# An antibody Fv against a scorpion neurotoxin

The surface this binder covers is built mainly from beta strands, with neighboring loops and the edge of a helix. It belongs to Neurotoxin 8-related gene product 1/2/3 from Androctonus mauritanicus mauritanicus. Every structure and outcome here comes from computation rather than experiment.

Target sequence: GVRDAYIADNKNCIFTCYRDSYCKTECIKNGAETGYCIWIGEYGNACWCIKLPNKVPIKVPGKCN

Starting design: VH: QLQLQESGPGLVKPSETLTLTCTVSGGSISGTNINWVWIRQPPGKGLEWIGHIDSNGHTHYNPSLKSRVTVSVDTSKNQFSLKLNSVAATDTALYYCARYGDISDNEYQVIWGQGTLVTVSS VL: QSALTQPASVSGSPGQSITISCTGTSSDIGLFDYVSWYQQHPGKAPELMIYKVSKRPSGVSDRFSGSKSGNTASLTISGLQAEDEADYYCSSYTDIPQQVFGGGTKLTVL

The two are predicted to dock like this:
């Protein structure tokens, strides 16, 4: 199945972003339909993916390795 | 200093559309790293998030209201707006607009309007 | 539904410390470190007191502190003063870009 979700980068950080085109590319690489750069308050800009496969883990903001 | 002020009707009939506008003064609605937010509070009750539009132009809504809600920005008027379709008595509330974001480098704040009471009644 | 649970009321005497709890789920408070606390005096708009679990915006007294353990966040007010009497709301983001609020806690200073 799929759901909308945030994605992690290769360091297990959420993908920070400034433009939708960056997030679209990163979300599609992870199997999503598309993606956007959204602002989530005190957290900051993050890539939000549309129809991301359930097997791709949800990123937890602020917990980078 | 940046300020927000809600405006719109105080009384709306059931099944009609509620439209509220939030005017931003002392700063620009155009910017980066901002959420423009609508929140309501029924009389004597708690706060309920309605939805927002972010500075990147993306909207998100409370799932319980999503089918009836639209939030939009008019940069030429330095305003953002709430449209709530098909109102009922349960939509009677004090409606707030708010800005979530930094006011300067590393200075996060939430700035609220005064609130405007909307009563849904025939 | 990811409603956040707060006690309906708490009370304390001037000079005491009190703690207000906010319990959610693994899909909100337990998932992210983005808990905020708002103070609302009667007839006034809410004011942000704490964000990102434990951070204070400029102008908020260091008598206000926040913490989180598992699915429960806490607001602690030390050195209670009469002007602390207000309603307090917690808030969190969820696994979707949605904000949720707790039901509110009325703090009475006796």
């Amino acid at each position: 199945g799929v759901r909308d979700a945030y994605i992690a980068d290769n360091k297990n950080c959420i993908f920070t972003c400034y433009r939708d085109s960056y997030c679209k590319t990163e979300c599609i690489k992870n199997g999503a339909e598309t993606g956007y750069c959204i602002w989530i308050g005190e957290y900051g800009n993050a890539c939000w993916c549309i129809k991301l496969p359930n097997k791709v883990p949800i990123k937890v903001p602020g917990k980078c390795n | 200093q940046l300020q927000l002020q809600e405006s719109g009707p105080g009384l709306v009939k059931p099944s009609e559309t509620l439209t509220l506008t939030c005017t931003v003064s002392g700063g620009s609605i155009s910017g980066t790293n901002i959420n423009w937010v609508w929140i309501r509070q029924p009389p004597g009750k708690g706060l309920e998030w309605i939805g927002h539009i972010d500075s990147n132009g993306h909207t998100h809504y409370n799932p319980s209201l999503k089918s009836r809600v639209t939030v939009s920005v008019d940069t030429s008027k330095n305003q953002f707006s709430l449209k709530l379709n098909s109102v009922a008595a349960t939509d009677t509330a004090l409606y707030y607009c708010a800005r979530y974001g930094d006011i300067s480098d590393n200075e996060y704040q939430v700035i609220w309007g005064q609130g405007t009471l909307v009563t849904v009644s025939s | 539904q990811s409603a956040l649970t707060q006690p309906a009321s708490v009370s304390g005497s001037p000079g005491q410390s009190i703690t207000i709890s906010c319990t959610g789920t693994s899909s909100d408070i337990g998932l992210f470190d983005y808990v905020s606390w708002y103070q609302q005096h009667p007839g006034k708009a809410p004011e942000l007191m704490i964000y990102k679990v434990s951070k204070r915006p400029s102008g908020v007294s260091d008598r206000f502190s926040g913490s989180k353990s598992g699915n429960t966040a806490s607001l602690t007010i030390s050195g209670l003063q009469a002007e602390d009497e207000a309603d307090y709301y917690c808030s969190s983001y969820t696994d979707i870009p949605q904000q949720v609020f707790g039901g509110g806690t009325k703090l009475t200073v006796l």

Binder residues are marked HC (heavy chain) or LC (light chain), and unmarked residues belong to the toxin. Numbering is sequential along each chain and follows no antibody scheme.

## The heavy chain and the toxin's strands

Does pairing HC His58Tyr with HC Tyr108Phe hurt binding? No, it is predicted to help. HC Tyr58 does what the histidine does, hydrogen bonding to Asp20 and resting against Asp20, Tyr36 and Ile38. HC Phe108, in CDR-H3, sheds a hydroxyl and touches Gly41 as well as Glu42. Neither edit can take the credit alone, and both enter the running best.

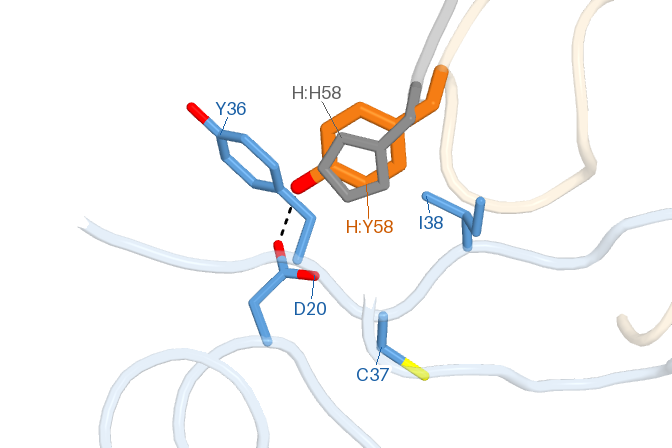
HC His58Tyr beside Asp20, Tyr36 and Ile38, with the old side chain gray, the new one orange and toxin residues blue. Only one of the repeated predictions is pictured each time, with dashes for its possible hydrogen bonds; a bond that most other predictions lack is treated as absent in the text.

Would HC Asn56Glu, HC Tyr58Asn and LC Leu31Tyr leave the Fv binding any differently from the running best? Yes, far more weakly, by prediction. No reliable pose emerges, so the new contacts are unknown. Losing the HC Tyr58 ring or the hydrogen bond from HC Asn56 to the Cys37 backbone could contribute.

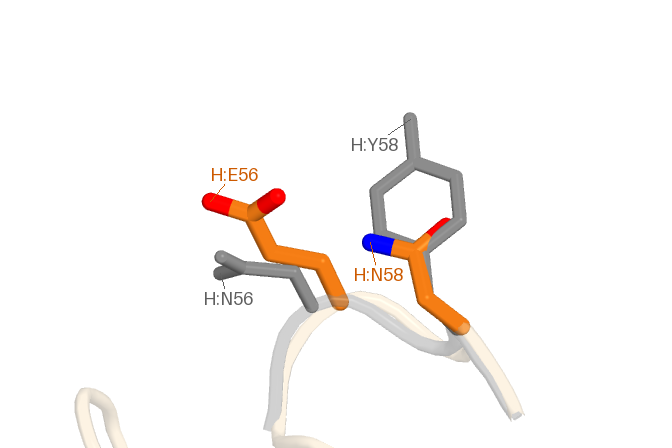
HC Tyr58Asn and HC Asn56Glu, with the old binder overlaid on the new pose and no toxin residue within drawing range.

Is HC Tyr58His beneficial, detrimental or neutral? Neutral, as modelled. The histidine still bonds to Asp20 and contacts Tyr36 and Ile38, so either polar ring seems to serve. This candidate differs from the start only by HC Tyr108Phe, which points to that edit as the source of the earlier gain. The running best keeps HC Tyr58.

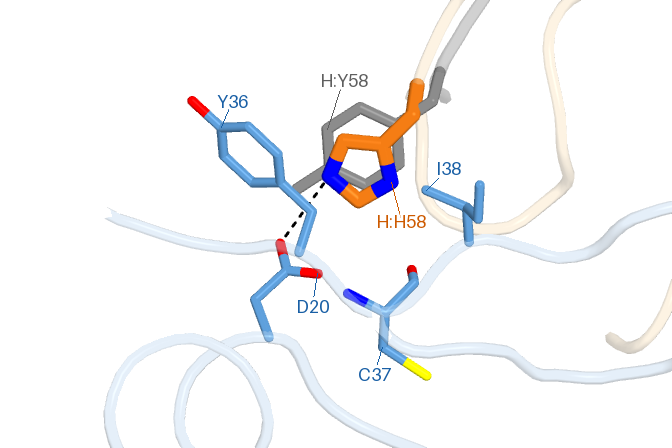
HC Tyr58His beside Asp20, Tyr36, Cys37 and Ile38.

Could HC Asn35Asp, HC Asp54Ser and HC Tyr58His weaken the interaction? Unlikely; they are expected to strengthen it. HC Asp35, in CDR-H1, keeps a bond to the Gly41 backbone while its packing moves from Trp39 to Ile40 and Gly41. HC Ser54 stays against Trp39 but gives up a bond to its backbone. HC His58 retains Asp20, and HC His60 gains a bond to Tyr36. Since the histidine alone is neutral, the gain probably involves one or both of the other edits. All three carry forward.

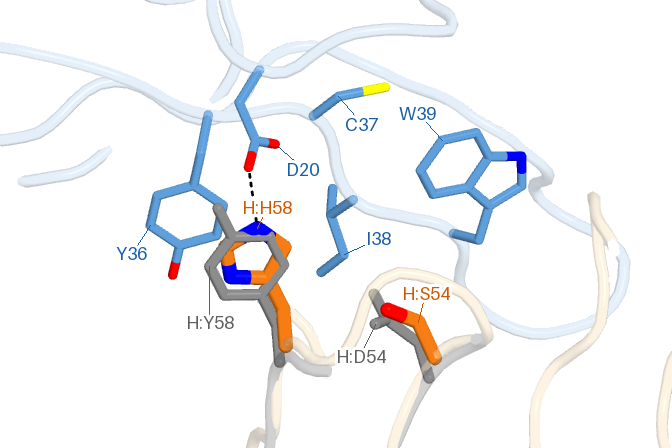
HC Tyr58His and HC Asp54Ser near Asp20, Tyr36, Ile38 and Trp39.

## CDR-L3 and CDR-L1

Does LC Pro97Tyr hurt binding? Yes, predicted binding falls sharply. The proline sits against Ile38 and Trp48. Tyrosine leaves Trp48 and bonds to the backbone from Trp39 to Gly41, while HC Asp35 loses its Gly41 bond and both it and HC His52 lose Ile40. The large ring apparently makes its contacts at the heavy chain's expense.

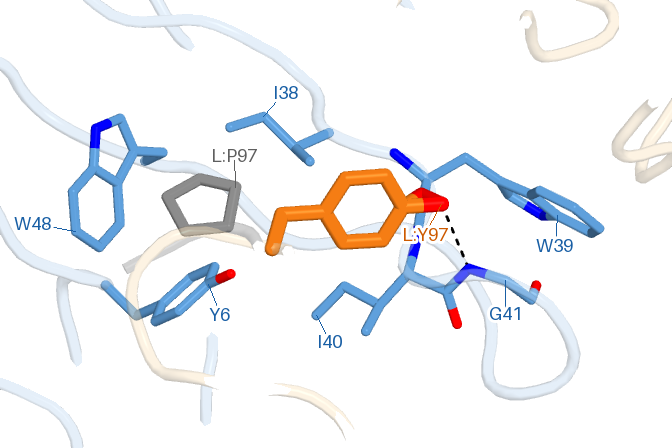
LC Pro97Tyr with Tyr6, Ile38 through Gly41, and Trp48.

Would HC Asp35Asn, LC Leu31Tyr and LC Ile96Arg change how the Fv binds? Yes, it is computed to bind more weakly. LC Tyr31 adds contacts around Lys59, and LC Arg96 keeps the contact with Trp48. However, the pose shifts, and HC Asn35 only grazes Trp39, whereas the aspartate holds Ile40 and Gly41. The candidate does not separate the three effects.

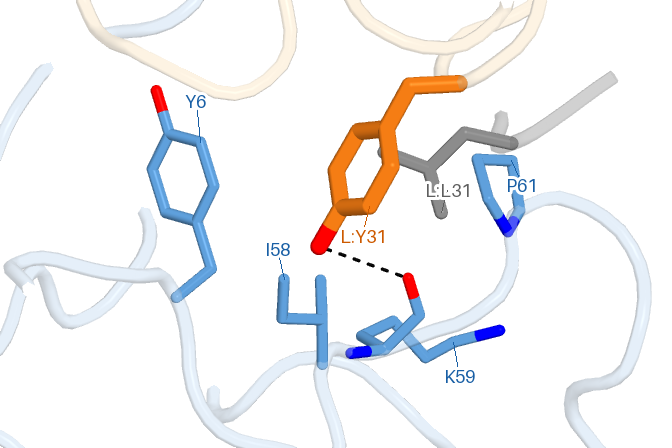
LC Leu31Tyr with Tyr6, Ile58, Lys59 and Pro61.

## In and around CDR-H2

Which label fits HC Asn56Arg: beneficial, detrimental or neutral? Detrimental, by prediction. Asparagine bonds to the Cys37 backbone, while the longer arginine bonds instead to Asn45 and the Tyr18 backbone. HC Asp35 also loses Ile40 and Gly41, suggesting that making room for arginine disturbs the center of the interface.

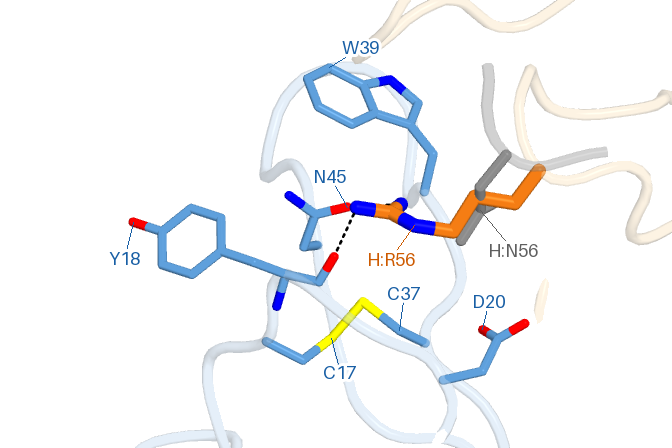
HC Asn56Arg near Tyr18, Asp20, Cys37 and Asn45.

Could HC His52Leu with LC Lys52Phe weaken the interaction? Yes, the expected loss is large. In the running best, HC His52 touches Ile40 and LC Lys52 bonds through its own backbone to Glu42. Both polar side chains become hydrophobic, but the resulting pose is too uncertain to show which matters.

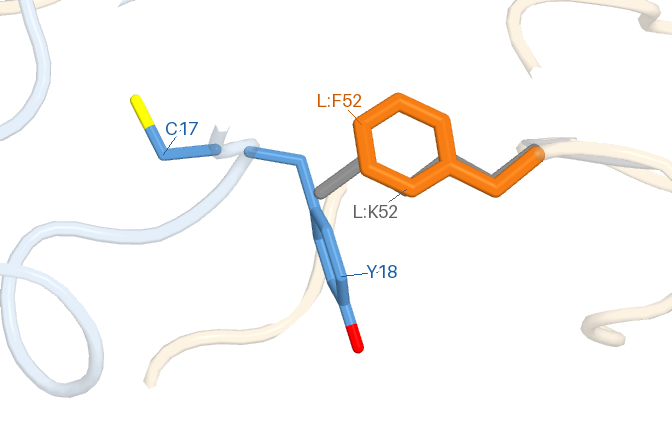
LC Lys52Phe near Cys17 and Tyr18, with the old binder overlaid on the new pose.

Does combining HC Asn33Ser with HC Asn56Ala hurt binding? Yes, modelled binding weakens. HC Ser33 stays against Trp39 but loses the bond to Asn45. HC Ala56, whose methyl group cannot hydrogen bond, loses the Cys37 backbone and finds no lasting replacement. Either loss could be responsible.

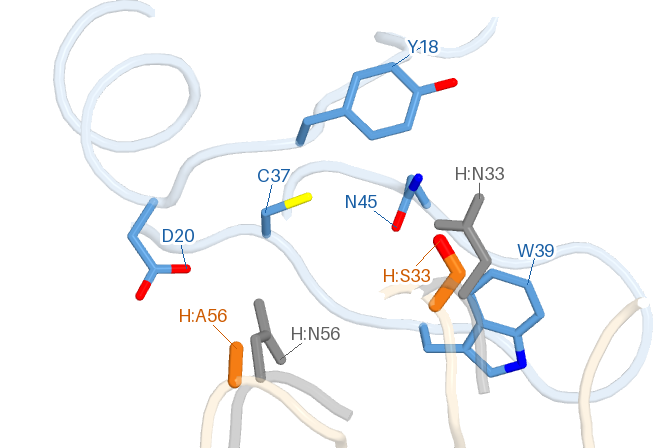
HC Asn33Ser and HC Asn56Ala near Cys37, Trp39 and Asn45.

Would HC His58Phe bind any differently from the running best? Yes, it is predicted to bind more weakly. Phenylalanine lies against Tyr36, Ile38 and Trp48 but cannot replace histidine's hydrogen bond to Asp20, and HC Asp35 loses Ile40 and Gly41. Since tyrosine matches histidine here, the position seems to need a polar group as well as a ring.

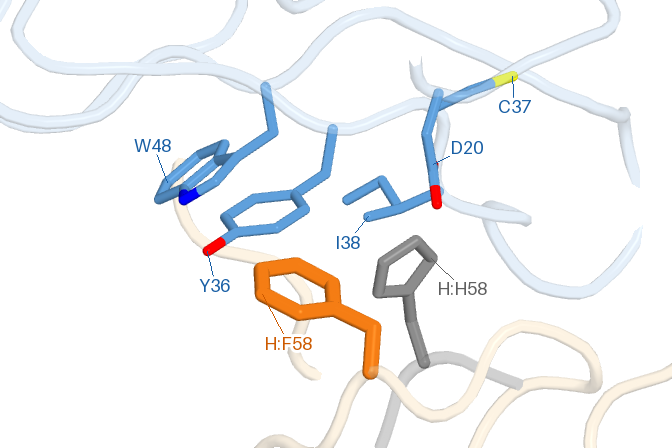
HC His58Phe with Asp20, Tyr36, Ile38 and Trp48.

## CDR-L1 and CDR-H1

Is LC Leu31Tyr on its own beneficial, detrimental or neutral? The prediction is neutral. Tyrosine keeps leucine's contact with Pro61 and adds Ile58 and a bond to the Lys59 backbone, yet these bring no net gain, and the edit is not kept. The losses in earlier candidates containing it probably stem from their other edits.

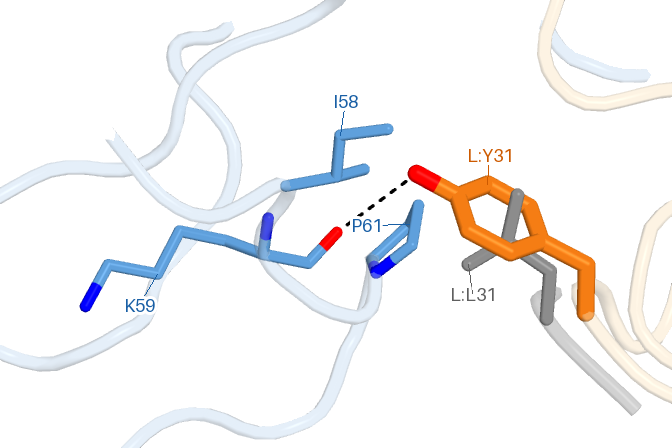
LC Leu31Tyr beside Ile58, Lys59 and Pro61.

Could HC Asn33Ser alone weaken the interaction? Unlikely; it is expected to stay similar. Serine gives up the Asn45 bond but still touches Trp39 and bonds to it through its own backbone. This implicates HC Asn56Ala in the earlier pair's loss. The running best is unchanged.

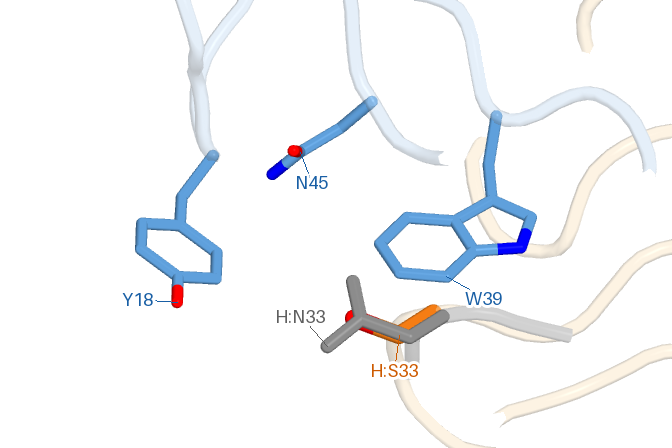
HC Asn33Ser beside Tyr18, Trp39 and Asn45.

Does HC Asp35Trp with HC His58Met hurt binding? Yes, severely in the prediction, which yields no dependable pose. The edits replace the partners of Gly41 and Asp20 at once. Tryptophan may be too bulky so near the toxin's backbone, and methionine offers neither a ring nor a hydrogen bond donor.

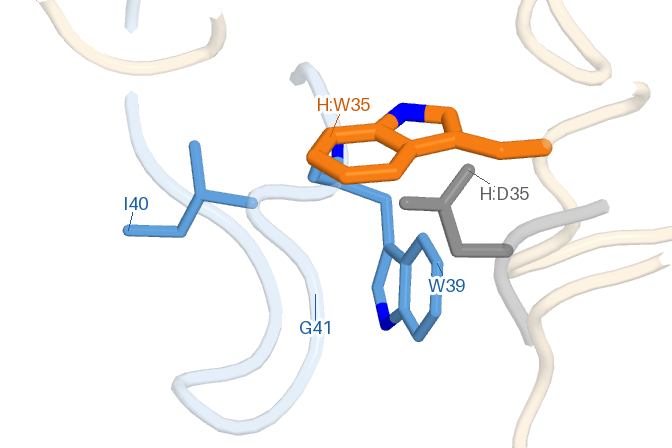
HC Asp35Trp with Trp39, Ile40 and Gly41.

Would LC Gly30Phe leave the Fv binding any differently? Yes, more strongly, as computed. Neither residue makes a lasting contact with the toxin. Elsewhere, HC Asn56 gains a bond to Asp20, while some packing against Gly41 and Tyr43 is lost, so the contacts offer no clear explanation. Replacing a flexible glycine might steady CDR-L1. The edit joins the running best.

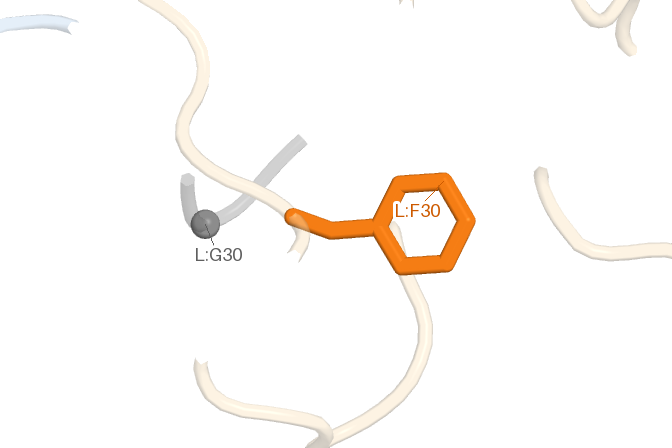
LC Gly30Phe, with no toxin residue within drawing range.

## Around Asp20, Gly41 and Trp48

Are HC Ile34Leu, HC His58Asn and LC Ile96Gly together beneficial, detrimental or neutral? Strongly detrimental, by prediction, and the Fv cannot be placed with confidence. HC Ile34 only brushes Trp39 in the running best, so the likelier causes are removal of the HC His58 ring and of the LC Ile96 side chain that meets Trp48.

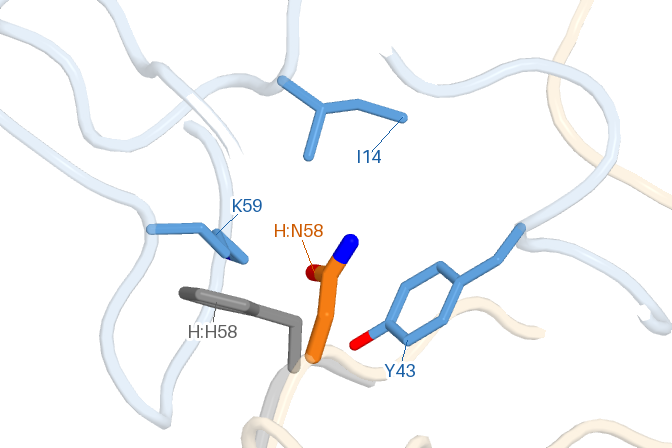
HC His58Asn near Ile14, Tyr43 and Lys59, with the old binder overlaid on the new pose.

Could HC Asp35Phe with LC Ile96Leu weaken the interaction? Yes, it is expected to weaken greatly, with no trustworthy pose. Leucine is a modest change opposite Trp48, whereas phenylalanine puts a bulky, nonpolar ring where aspartate bonds to the Gly41 backbone. That makes HC Phe35 the stronger suspect, though it is not isolated.

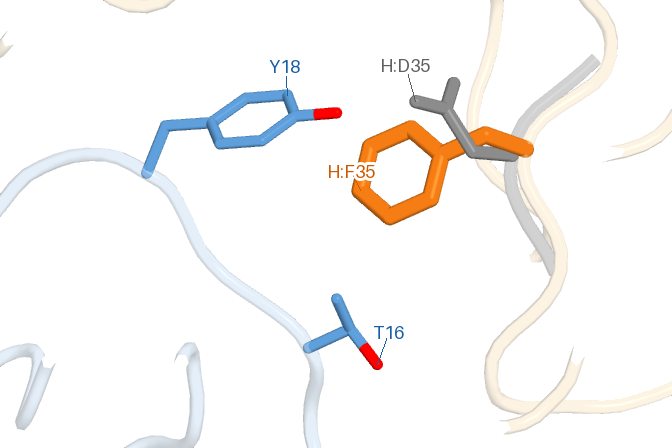
HC Asp35Phe near Thr16 and Tyr18, with the old binder overlaid on the new pose.

Does HC His58Asn alone hurt binding? Yes, modelled binding drops steeply. Histidine bonds to Asp20 and touches Asp20, Tyr36 and Ile38, but asparagine retains only Tyr36. Polarity without a ring's reach and surface seems insufficient. This edit could account for much of the loss in both earlier candidates carrying HC Asn58.

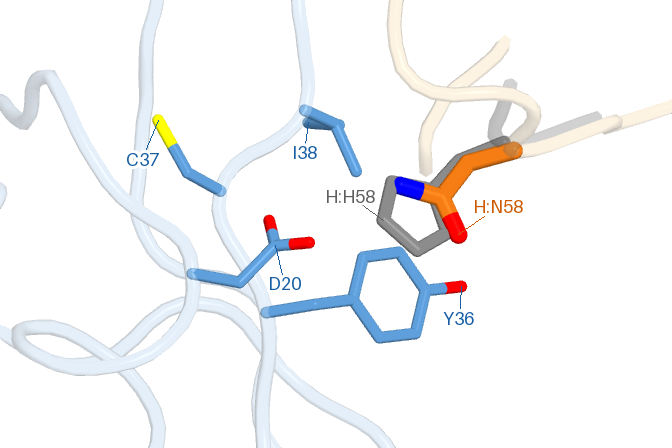
HC His58Asn with Asp20, Tyr36, Cys37 and Ile38.

## Around Trp39 and Glu42

Would HC Asn33Trp with LC Asp33Arg bind any differently from the running best? Yes, more weakly, by prediction. HC Trp33 contacts Tyr18, Trp39 and Asn45 but lacks asparagine's bond to Asn45. LC Arg33 stays against Gly62 and adds bonds to Tyr43 and the Gly62 backbone. Meanwhile HC Asp35 loses its Gly41 bond, HC His52 loses Ile40 and HC Ser54 loses Trp39. The larger side chains may be displacing more useful contacts.

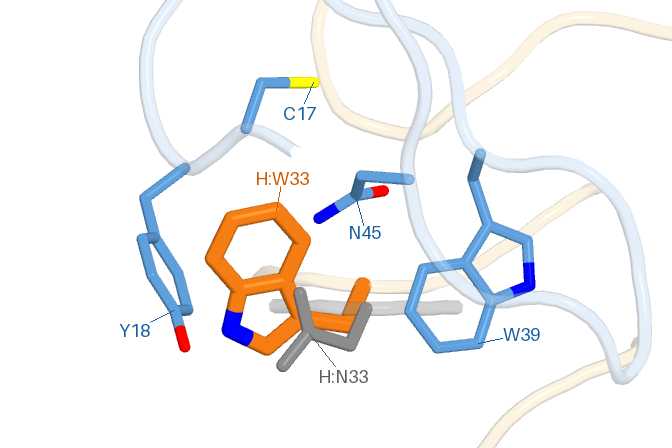
HC Asn33Trp with Cys17, Tyr18, Trp39 and Asn45.

Which label fits the framework edit LC Tyr51His: beneficial, detrimental or neutral? Detrimental, as modelled. Tyrosine hardly reaches Glu42, while histidine touches it and forms a hydrogen bond. However, HC Asn56 loses its bond to Asp20, HC His58 its packing there, and HC Phe108 its contact with Gly41. Those losses may outweigh the local gain.

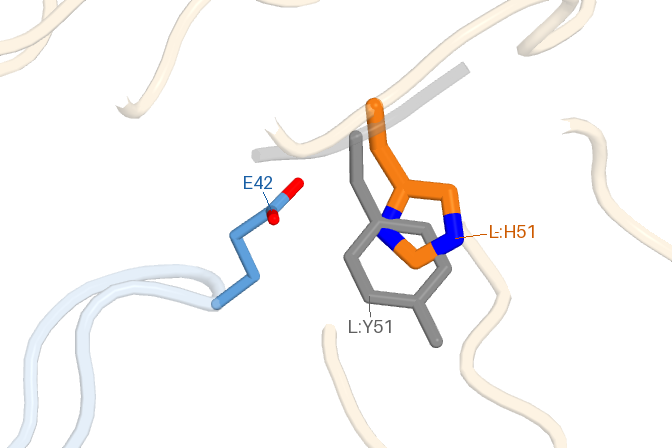
LC Tyr51His beside Glu42.

## The whole interface

The overall best design carries HC Asn35Asp, HC Asp54Ser, HC Tyr108Phe and LC Gly30Phe. It is predicted to bind far better than the start, with moderate confidence in the modelled interface.

Final design: VH: QLQLQESGPGLVKPSETLTLTCTVSGGSISGTNIDWVWIRQPPGKGLEWIGHISSNGHTHYNPSLKSRVTVSVDTSKNQFSLKLNSVAATDTALYYCARYGDISDNEFQVIWGQGTLVTVSS VL: QSALTQPASVSGSPGQSITISCTGTSSDIFLFDYVSWYQQHPGKAPELMIYKVSKRPSGVSDRFSGSKSGNTASLTISGLQAEDEADYYCSSYTDIPQQVFGGGTKLTVL

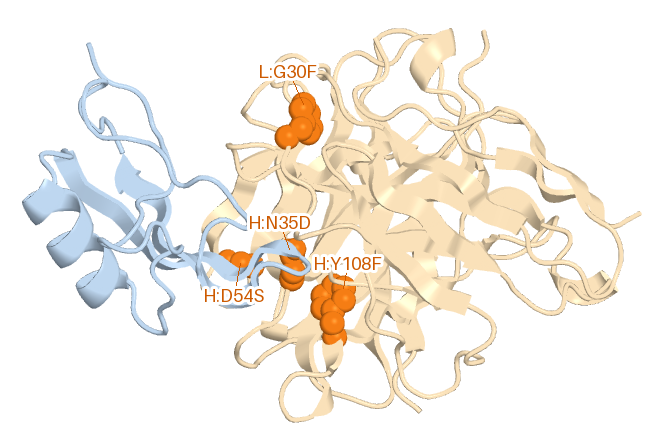
The final complex, with the toxin pale blue, the binder pale orange and side chains that differ from the start as orange spheres.

The predictions favor a binder that follows the toxin closely from Tyr36 to Tyr43 while also reaching Asp20 and Trp48. At HC position 58 they favor a ring that can hydrogen bond to Asp20, either histidine or tyrosine. At HC position 56 they prefer asparagine, which bonds to the Cys37 backbone, to arginine and probably to alanine.

Around Trp39, Ile40 and Gly41, the favored designs use compact polar residues: HC Asn33 or HC Ser33, HC Asp35 and HC Ser54, supported by HC His52. HC Phe108 covers Gly41 and Glu42, while LC Ile96 and LC Pro97 offer nonpolar surface to Trp48. HC His60, LC Tyr34 and LC Tyr93 also line the interface, though no candidate tests them.

The predictions argue against a large ring at LC position 97 and, from combined edits only, at HC positions 33 and 35. They also disfavor new contacts that come at the cost of those with Asp20, Ile40 and Gly41.